The target is a metallo-beta-lactamase family protein from Flavobacteriaceae.

Target sequence: MTKYIPILIFCLSFQLFSQSQNELKATIIGSGSPKYNTERAGPSVLMSYKNTNILVDMGNGTQGNLDKLQVKSKDLDALLFTHHHLDHNEEFTPIFIKTLLAASQFKVVGPRPTTDLVNSVLSNYEEDIAYRLSKNNVLLVMLPIILL

Starting 82-residue minibinder: MTFTINVEGKTPKEIIQELLEKVEGMKGGEDAKKLLKKALEKGTFDPDDILKVIQKSADSDSEDSIEAAYLAILAFIVLADQ

Folding the sequences together gives this model.
């Protein structure tokens, strides 16, 4: 009986850990396959460089997968859309509100109608946002949202 | 799947050149290619130029155009950190 130790797999595991600090990365959060069912994540990509994190598209399951990666809302510097199909933008609302309340500043960037979407969310959740700010006893810091 | 470039010891221009090489063979993404070439020349992005690439990618709705927009966004991140 022949015994093999997969030394290559073990070496690859150690290499992956050592490179994160000096990398430009695009991490697939969800792929958005044409055959996706409701149990699969929609399209989303986390782009990372040094201390900068940009989330590109926010499909179904994005929040849960960011949590698995230990990516905090306060660490998102921008939310970007490639386009506004539902499978690419459906988790924007909760991610945006969490980022608005947690980050010191961040950008929202995307094609038309990105600005209308942001304004709609701010209007529809005005009372909930006000409640969350008052509950934290935090002075309202102007959260500069740069719409592009 | 994860796309990664090791940036240790590389200048921003070297990183953008690597991104340009990855888009070179794509059938779409000509606006992204033009933006990357302009960024090599200038050492920076005009924010309006990245918006144009994103908007044209959304209008074309092709996989190659969207992937090229991702690579242009990566270049934008590198230059914005300067």
């Amino acid at each position: 009986m022949t015994k093999y130790i997969p030394i290559l797999i073990f070496c690859l595991s150690f290499q992956l850990f050592s490179q994160s600090q000096n990398e430009l990365k695009a991490t697939i959060i969800g792929s958005g396959s044409p055959k996706y069912n409701t149990e699969r994540a929609g399209p989303s990509v986390l782009m990372s460089y040094k201390n900068t994190n940009i989330l590109v598209d926010m499909g179904n399951g994005t929040q849960g997968n960011l949590d698995k990666l230990q990516v905090k809302s306060k660490d998102l510097d921008a939310l970007l859309f490639t386009h506004h199909h539902l499978d690419h933008n459906e988790e924007f609302t909760p991610i945006f509100i969490k980022t608005l309340l947690a980050a010191s500043q961040f950008k929202v960037v995307g094609p038309r109608p990105t600005t209308d979407l942001v304004n709609s969310v701010l209007s529809n959740y005005e009372e909930d946002i006000a409640y969350r700010l008052s509950k934290n006893n935090v002075l309202l810091v102007m959260l500069p949202i740069i719409l592009l | 799947m994860t796309f990664t470039i090791n940036v240790e010891g590389k200048t921003p221009k070297e990183i953008i050149q690597e991104l340009l090489e990855k888009v070179e063979g794509m059938k779409g993404g000509e606006d992204a290619k033009k933006l990357l070439k302009k960024a090599l020349e200038k050492g920076t992005f005009d924010p309006d130029d990245i918006l144009k690439v994103i908007q044209k990618s959304a209008d074309s709705d092709s996989e190659d155009s969207i992937e090229a927009a991702y690579l242009a966004i990566l270049a934008f991140i590198v230059l914005a950190d300067q």

All structures and binding effects here are computed, and experiments would be needed to confirm them.

In the binder's fourth helix, Tyr70 lies against the target's Val45, Met47, Val56 and Thr82 and hydrogen-bonds to Asp57, while Leu74 meets the target's Leu24 and Met47. How does Tyr70Phe/Leu74Asn stack up against the running best, our starting design? Far behind it in predicted binding, with no reliable placement on the target. Losing a hydrogen bond and putting an amide against a greasy surface could both be costly.

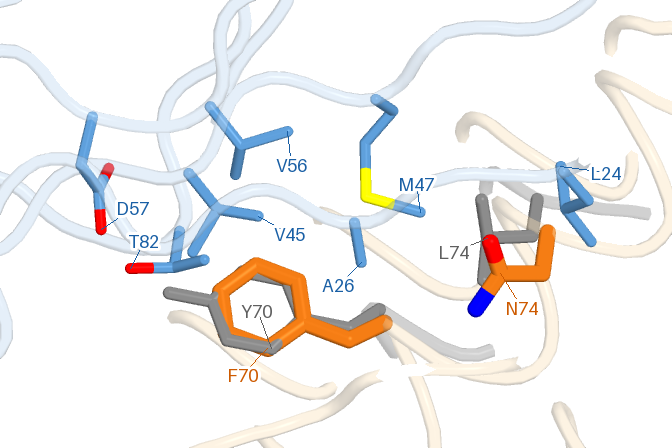
Tyr70Phe/Leu74Asn near the target's Leu24, Met47 and Asp57, with old side chains gray, new ones orange and target residues blue. In every panel, a dashed line is a polar contact in that particular model; the description keeps to bonds found in a majority of the models.

The binder's loop residue Val7 makes a backbone hydrogen bond with the target's Asn22 and touches Glu23 and Tyr49. Gln55, in the third helix, contacts the target's Pro111 and hydrogen-bonds to the Arg112 backbone. Is Val7Leu/Gln55His an upgrade? No, a large predicted downgrade. The model cannot settle on a complex. Leucine may crowd the loop, or histidine may miss glutamine's hydrogen bond.

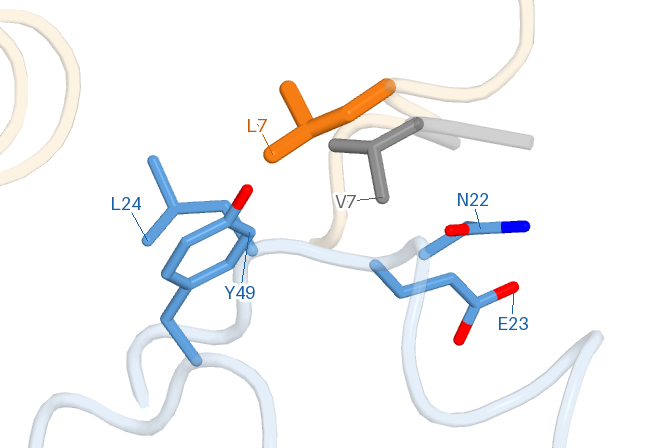
Val7Leu beside the target's Asn22, Glu23, Leu24 and Tyr49.

Leu19, in the binder's first helix, touches the target's Leu24. Asp81, in the fourth, rests on the target's Tyr49 and forms a salt bridge with Lys50. What would Leu19Phe/Asp81Asn do to complex formation? It is predicted to be disfavoured. Phe19 still reaches Leu24, and Asn81 hydrogen-bonds to the target's Thr52, but the salt bridge is gone. The lost charge is a plausible cause, though the bulkier ring may contribute.

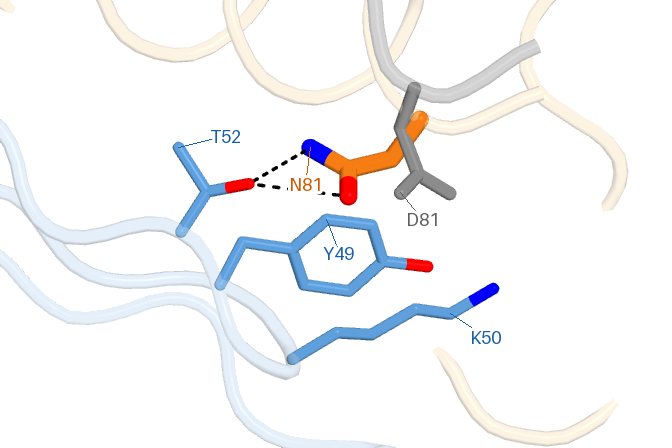
Asp81Asn near the target's Tyr49, Lys50 and Thr52.

The binder's Thr2 only grazes target residues Lys25 to Thr27, whereas Ile77, in the fourth helix, sits among the target's Met47, Tyr49, Thr52 and Ile54. Is the interaction likely to be reinforced by Thr2Asp/Ile77Leu? Yes, it is predicted to be reinforced, and both mutations enter the running best. Asp2 reaches the target's Ile28, and Leu77 keeps the same neighbours. Leucine generally suits helices better than isoleucine, but either mutation could account for the gain.

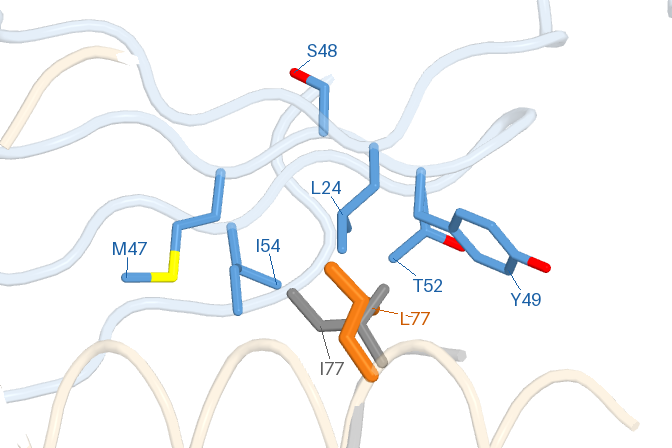
Ile77Leu among the target's Met47, Tyr49, Thr52 and Ile54.

Stay with Leu77 and that largely nonpolar pocket. True or false: with Leu77Ser, the binder no longer binds as well as the running best? True, it is predicted to bind far less well, and no dependable complex emerges. This round isolates one position, and suggests that a small polar side chain leaves needed hydrophobic space unfilled.

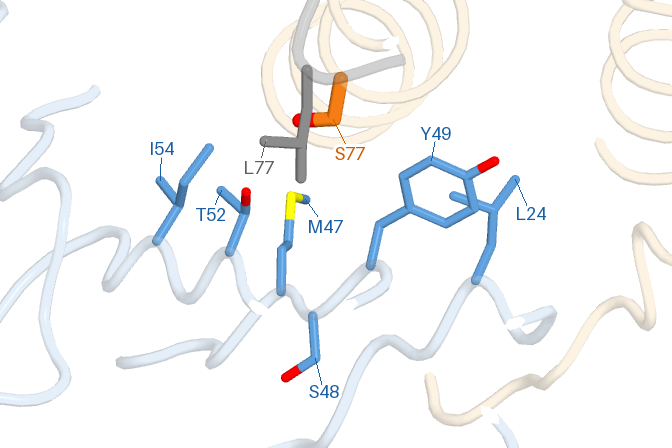
Leu77Ser facing the target's Met47, Tyr49, Thr52 and Ile54.

Ile5, on the binder's strand, touches the target's Leu24 and pairs with its backbone. Ala58, in the third helix, meets the target's His83 and Pro111. Does Ile5Met/Ala58Met bind more tightly than the running best? Yes, it is modelled to bind more tightly, so both are carried forward. Met5 preserves the Leu24 contacts, while Met58 lies against the target's Thr82 and His83. Elsewhere, the binder's Asp2 gains a hydrogen bond to the Ile28 backbone and Ile15 reaches the target's Tyr49, although Gln55 loses its bond to Arg112. Flexible methionines may let the surfaces settle together, but neither can take sole credit.

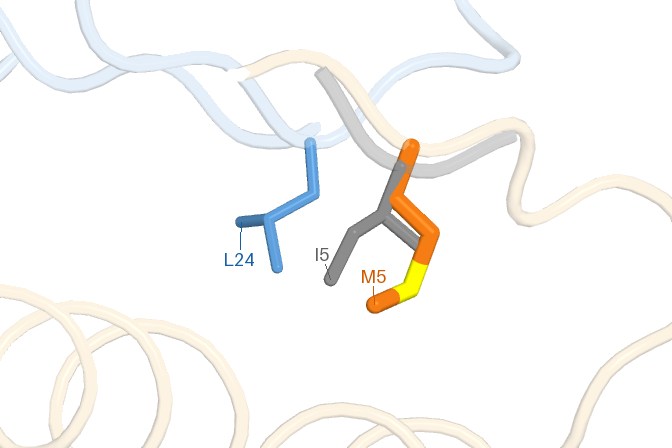
Ile5Met beside the target's Leu24.

Back in the fourth helix, Leu74 now contacts the target's Leu24, Ala26 and Met47, and Leu77 covers Met47 to Tyr49, Thr52 and Ile54. How does Leu74Val/Leu77Trp compare with the running best? It falls far behind in predicted binding, without a trustworthy docked position. Both replacements are hydrophobic, so shape is the likely problem: valine may be too short, tryptophan too large, or both.

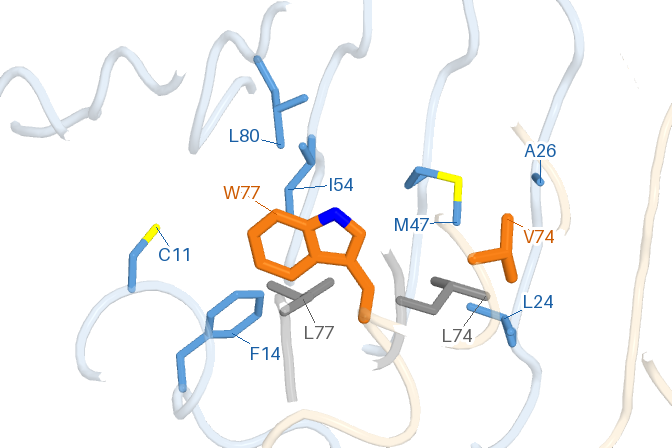
Leu74Val/Leu77Trp near the target's Leu24, Ala26, Met47 and Ile54.

The binder's Asp2 hydrogen-bonds to the target's Ile28 backbone, and Phe3 leans on the target's Leu24 while pairing with the Ala26 backbone. Is Asp2Glu/Phe3His an upgrade? No, the prediction is a steep downgrade. Glu2 trades the Ile28 bond for a salt bridge with the target's Lys25. His3 keeps the backbone pairing but leaves Leu24, and the binder's Val7, Ile15 and Leu51 also lose contacts. The new charge pair apparently cannot offset the lost packing.

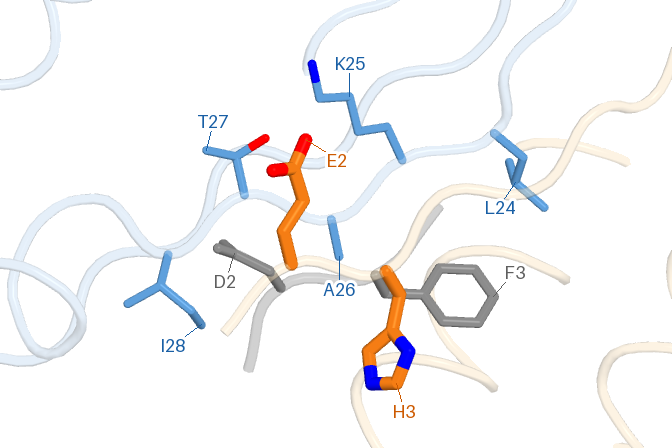
Asp2Glu/Phe3His along the target's Leu24, Lys25, Ala26 and Ile28.

In the running best, the binder's Tyr70 rests on the target's Val45 and Met47, without its original bond to Asp57. What do you expect Tyr70Phe alone to do to complex formation? The prediction is that it is disfavoured. Phe70 keeps both contacts, though the binder's Ile73 slips off the target's Val56. The hydroxyl seems to matter, but the contacts do not clearly show why.

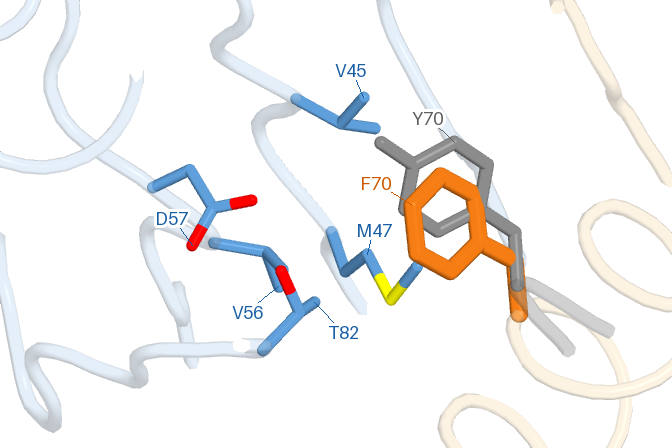
Tyr70Phe near the target's Val45, Met47 and Asp57.

Thr4, on the binder's strand, touches the target's Glu23, and Glu8, in the following loop, touches Asn22. Is Thr4Val/Glu8Leu likely to reinforce the interaction? No, the model expects it to be undermined. Both contacts survive and Val4 adds the target's Lys25, while the binder's Val7 loses Leu24. These nonpolar replacements face polar target side chains, which probably offer them little reward.

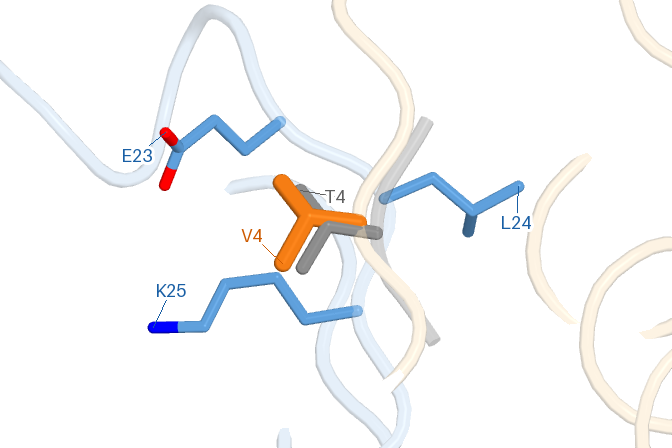
Thr4Val beside the target's Glu23, Leu24 and Lys25.

The binder's Asp2 still holds the Ile28 backbone, and Asn6, on the strand, just brushes the target's Asn22. True or false: Asp2Tyr/Asn6Leu binds less well than the running best? True, and by a wide predicted margin. Tyr2 touches Ile28 and makes a backbone bond with the target's Ala26, Leu6 stays on the fringe, and the binder's Thr4 loses Glu23. These modest shifts do not explain so large a drop.

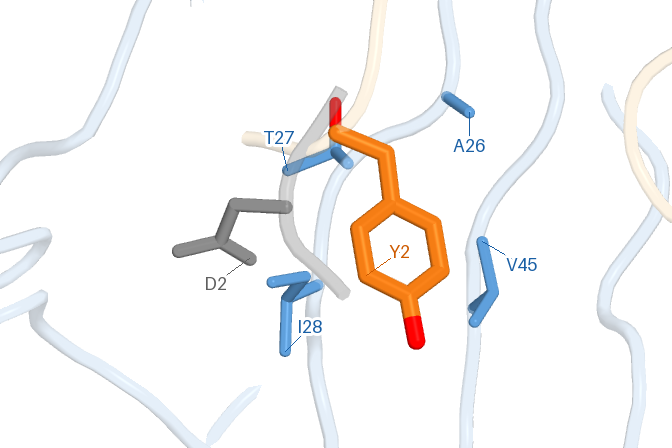
Asp2Tyr near the target's Ala26, Thr27 and Ile28.

Phe76, in the binder's fourth helix, makes no consistent contact with the target. Does Phe76Trp bind more tightly than the running best? Yes, tighter binding is predicted, and the mutation is kept. Trp76 reaches the target's Leu80 and Val109, and the binder's Asp81 adds a hydrogen bond to Thr52. The larger ring probably spans a gap to hydrophobic surface that phenylalanine could not steadily reach.

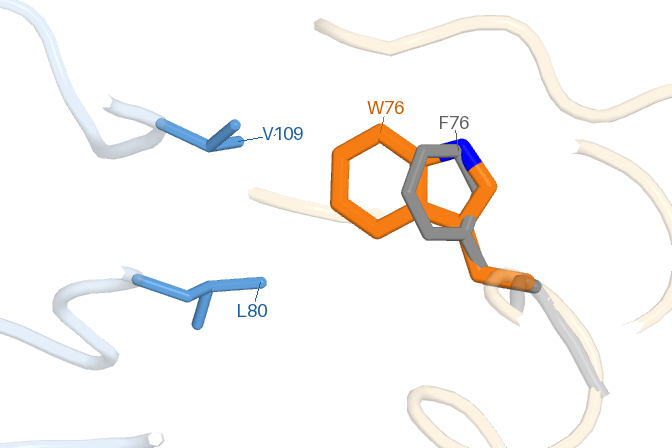
Phe76Trp beside the target's Leu80 and Val109.

The binder's Asp2 now both touches the target's Ile28 and hydrogen-bonds to its backbone. Where does Asp2Met stand against the running best? Roughly level in predicted binding, so Asp2 stays. Met2 contacts the target's Ala26 and Ile28 and pairs with the Ala26 backbone, while the binder's Thr4 now hydrogen-bonds to Glu23. One set of contacts seems to substitute for another, so negative charge looks dispensable here.

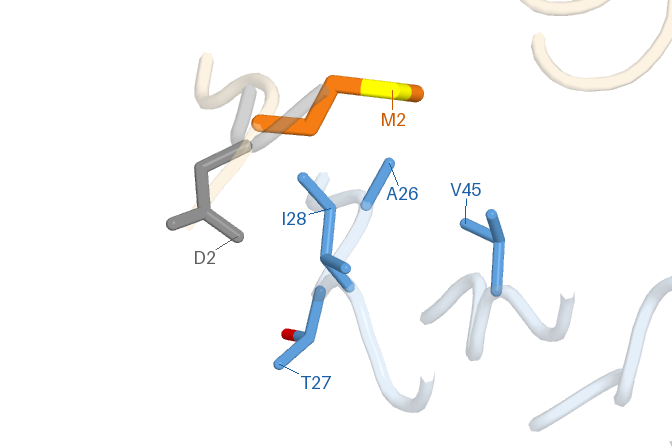
Asp2Met near the target's Ala26, Thr27 and Ile28.

The binder's Leu19 rests on the target's Leu24, and its Ile54, in the third helix, on the target's Thr82. Is Leu19Lys/Ile54Met an upgrade? No, a severe predicted downgrade, leaving the binding position uncertain. Lysine would bring charge to a hydrophobic contact and might disturb the binder's own core, though methionine could share the blame.

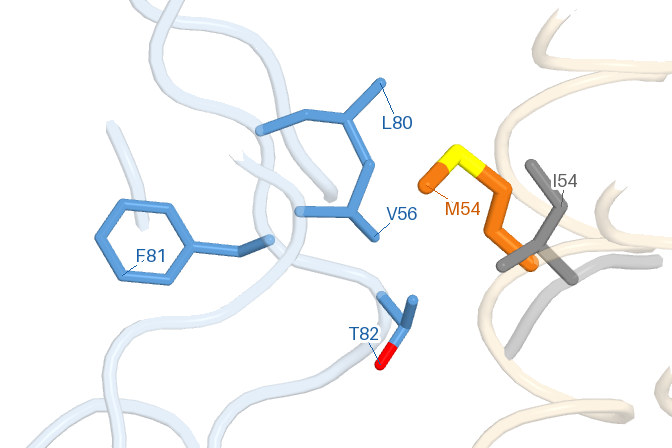
Ile54Met near the target's Val56, Leu80 and Thr82, with the variant laid onto the earlier design's pose.

Leu51, in the binder's third helix, lies against the target's Gly110, and Val78, in the fourth, against Leu24 and Tyr49. How would Leu51Ser/Val78Gln affect complex formation? It is predicted to be strongly disfavoured, and no convincing arrangement is found. Both mutations make nonpolar contacts polar, probably weakening the packing, but their effects cannot be separated.

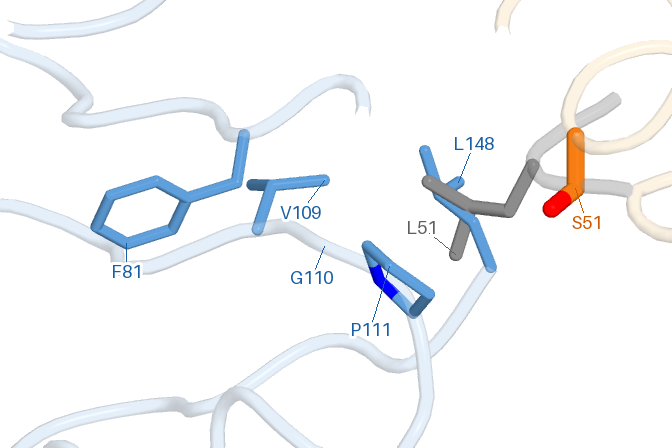
Leu51Ser near the target's Val109, Gly110 and Pro111.

The binder's Phe3 still meets the target's Leu24 and pairs with Ala26, while Asp59, in the third helix, skims the target's His83 and His85. Is Phe3Tyr/Asp59Ser likely to reinforce the interaction? No, it is predicted to be left as is, and neither mutation is adopted. Tyr3 keeps the backbone pairing but loses Leu24, Ser59 remains peripheral, and the binder's Asp81 loses its Thr52 bond. Tyr3 and His3 both give up Leu24, so that loss alone is unlikely to explain the earlier drop with Asp2Glu/Phe3His.

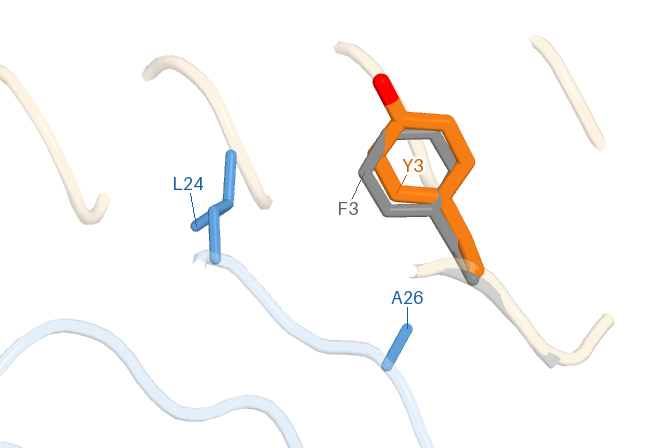
Phe3Tyr beside the target's Leu24 and Ala26.

The best design overall carries Thr2Asp/Ile5Met/Ala58Met/Phe76Trp/Ile77Leu. It is predicted to bind far better than the start, with a confidently modelled interface.

Final sequence: MDFTMNVEGKTPKEIIQELLEKVEGMKGGEDAKKLLKKALEKGTFDPDDILKVIQKSMDSDSEDSIEAAYLAILAWLVLADQ

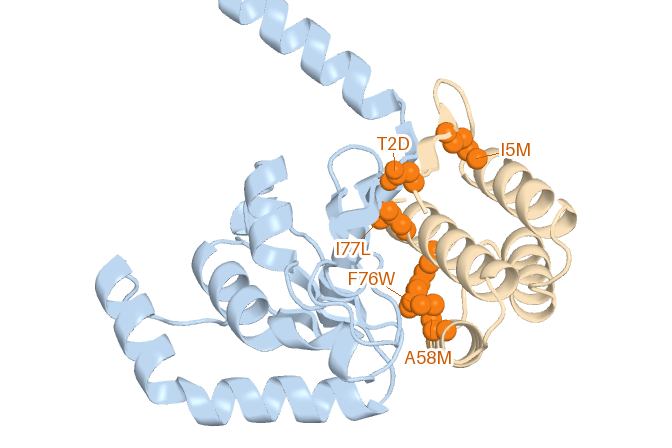
The final complex, with the target pale blue, the binder pale orange and side chains that differ from the start as orange spheres.

So what does this target want? The predictions favor a binder strand whose positions 3, 5 and 7 pair with the backbone of the target's Ala26, Leu24 and Asn22. Phenylalanine or tyrosine appears acceptable at binder position 3, and aspartate or methionine at 2, while 4 and 8 seem better left polar.

They also favor a well-fitted hydrophobic face on the fourth helix, covering the target's Leu24, Val45, Met47 and Tyr49: tyrosine at binder position 70, leucine at 74 and 77, and valine at 78. Tryptophan at 76 extends that face to the target's Leu80 and Val109, and aspartate at 81 pairs with Lys50. Nonpolar residues at binder positions 19, 51 and 54 and methionines at 5 and 58 complete the favored design, though they were tested only in combinations.

The predictions argue against polar side chains on the hydrophobic face, most clearly at 77, against dropping the Tyr70 hydroxyl, and against adding bulk where a pocket already looks full.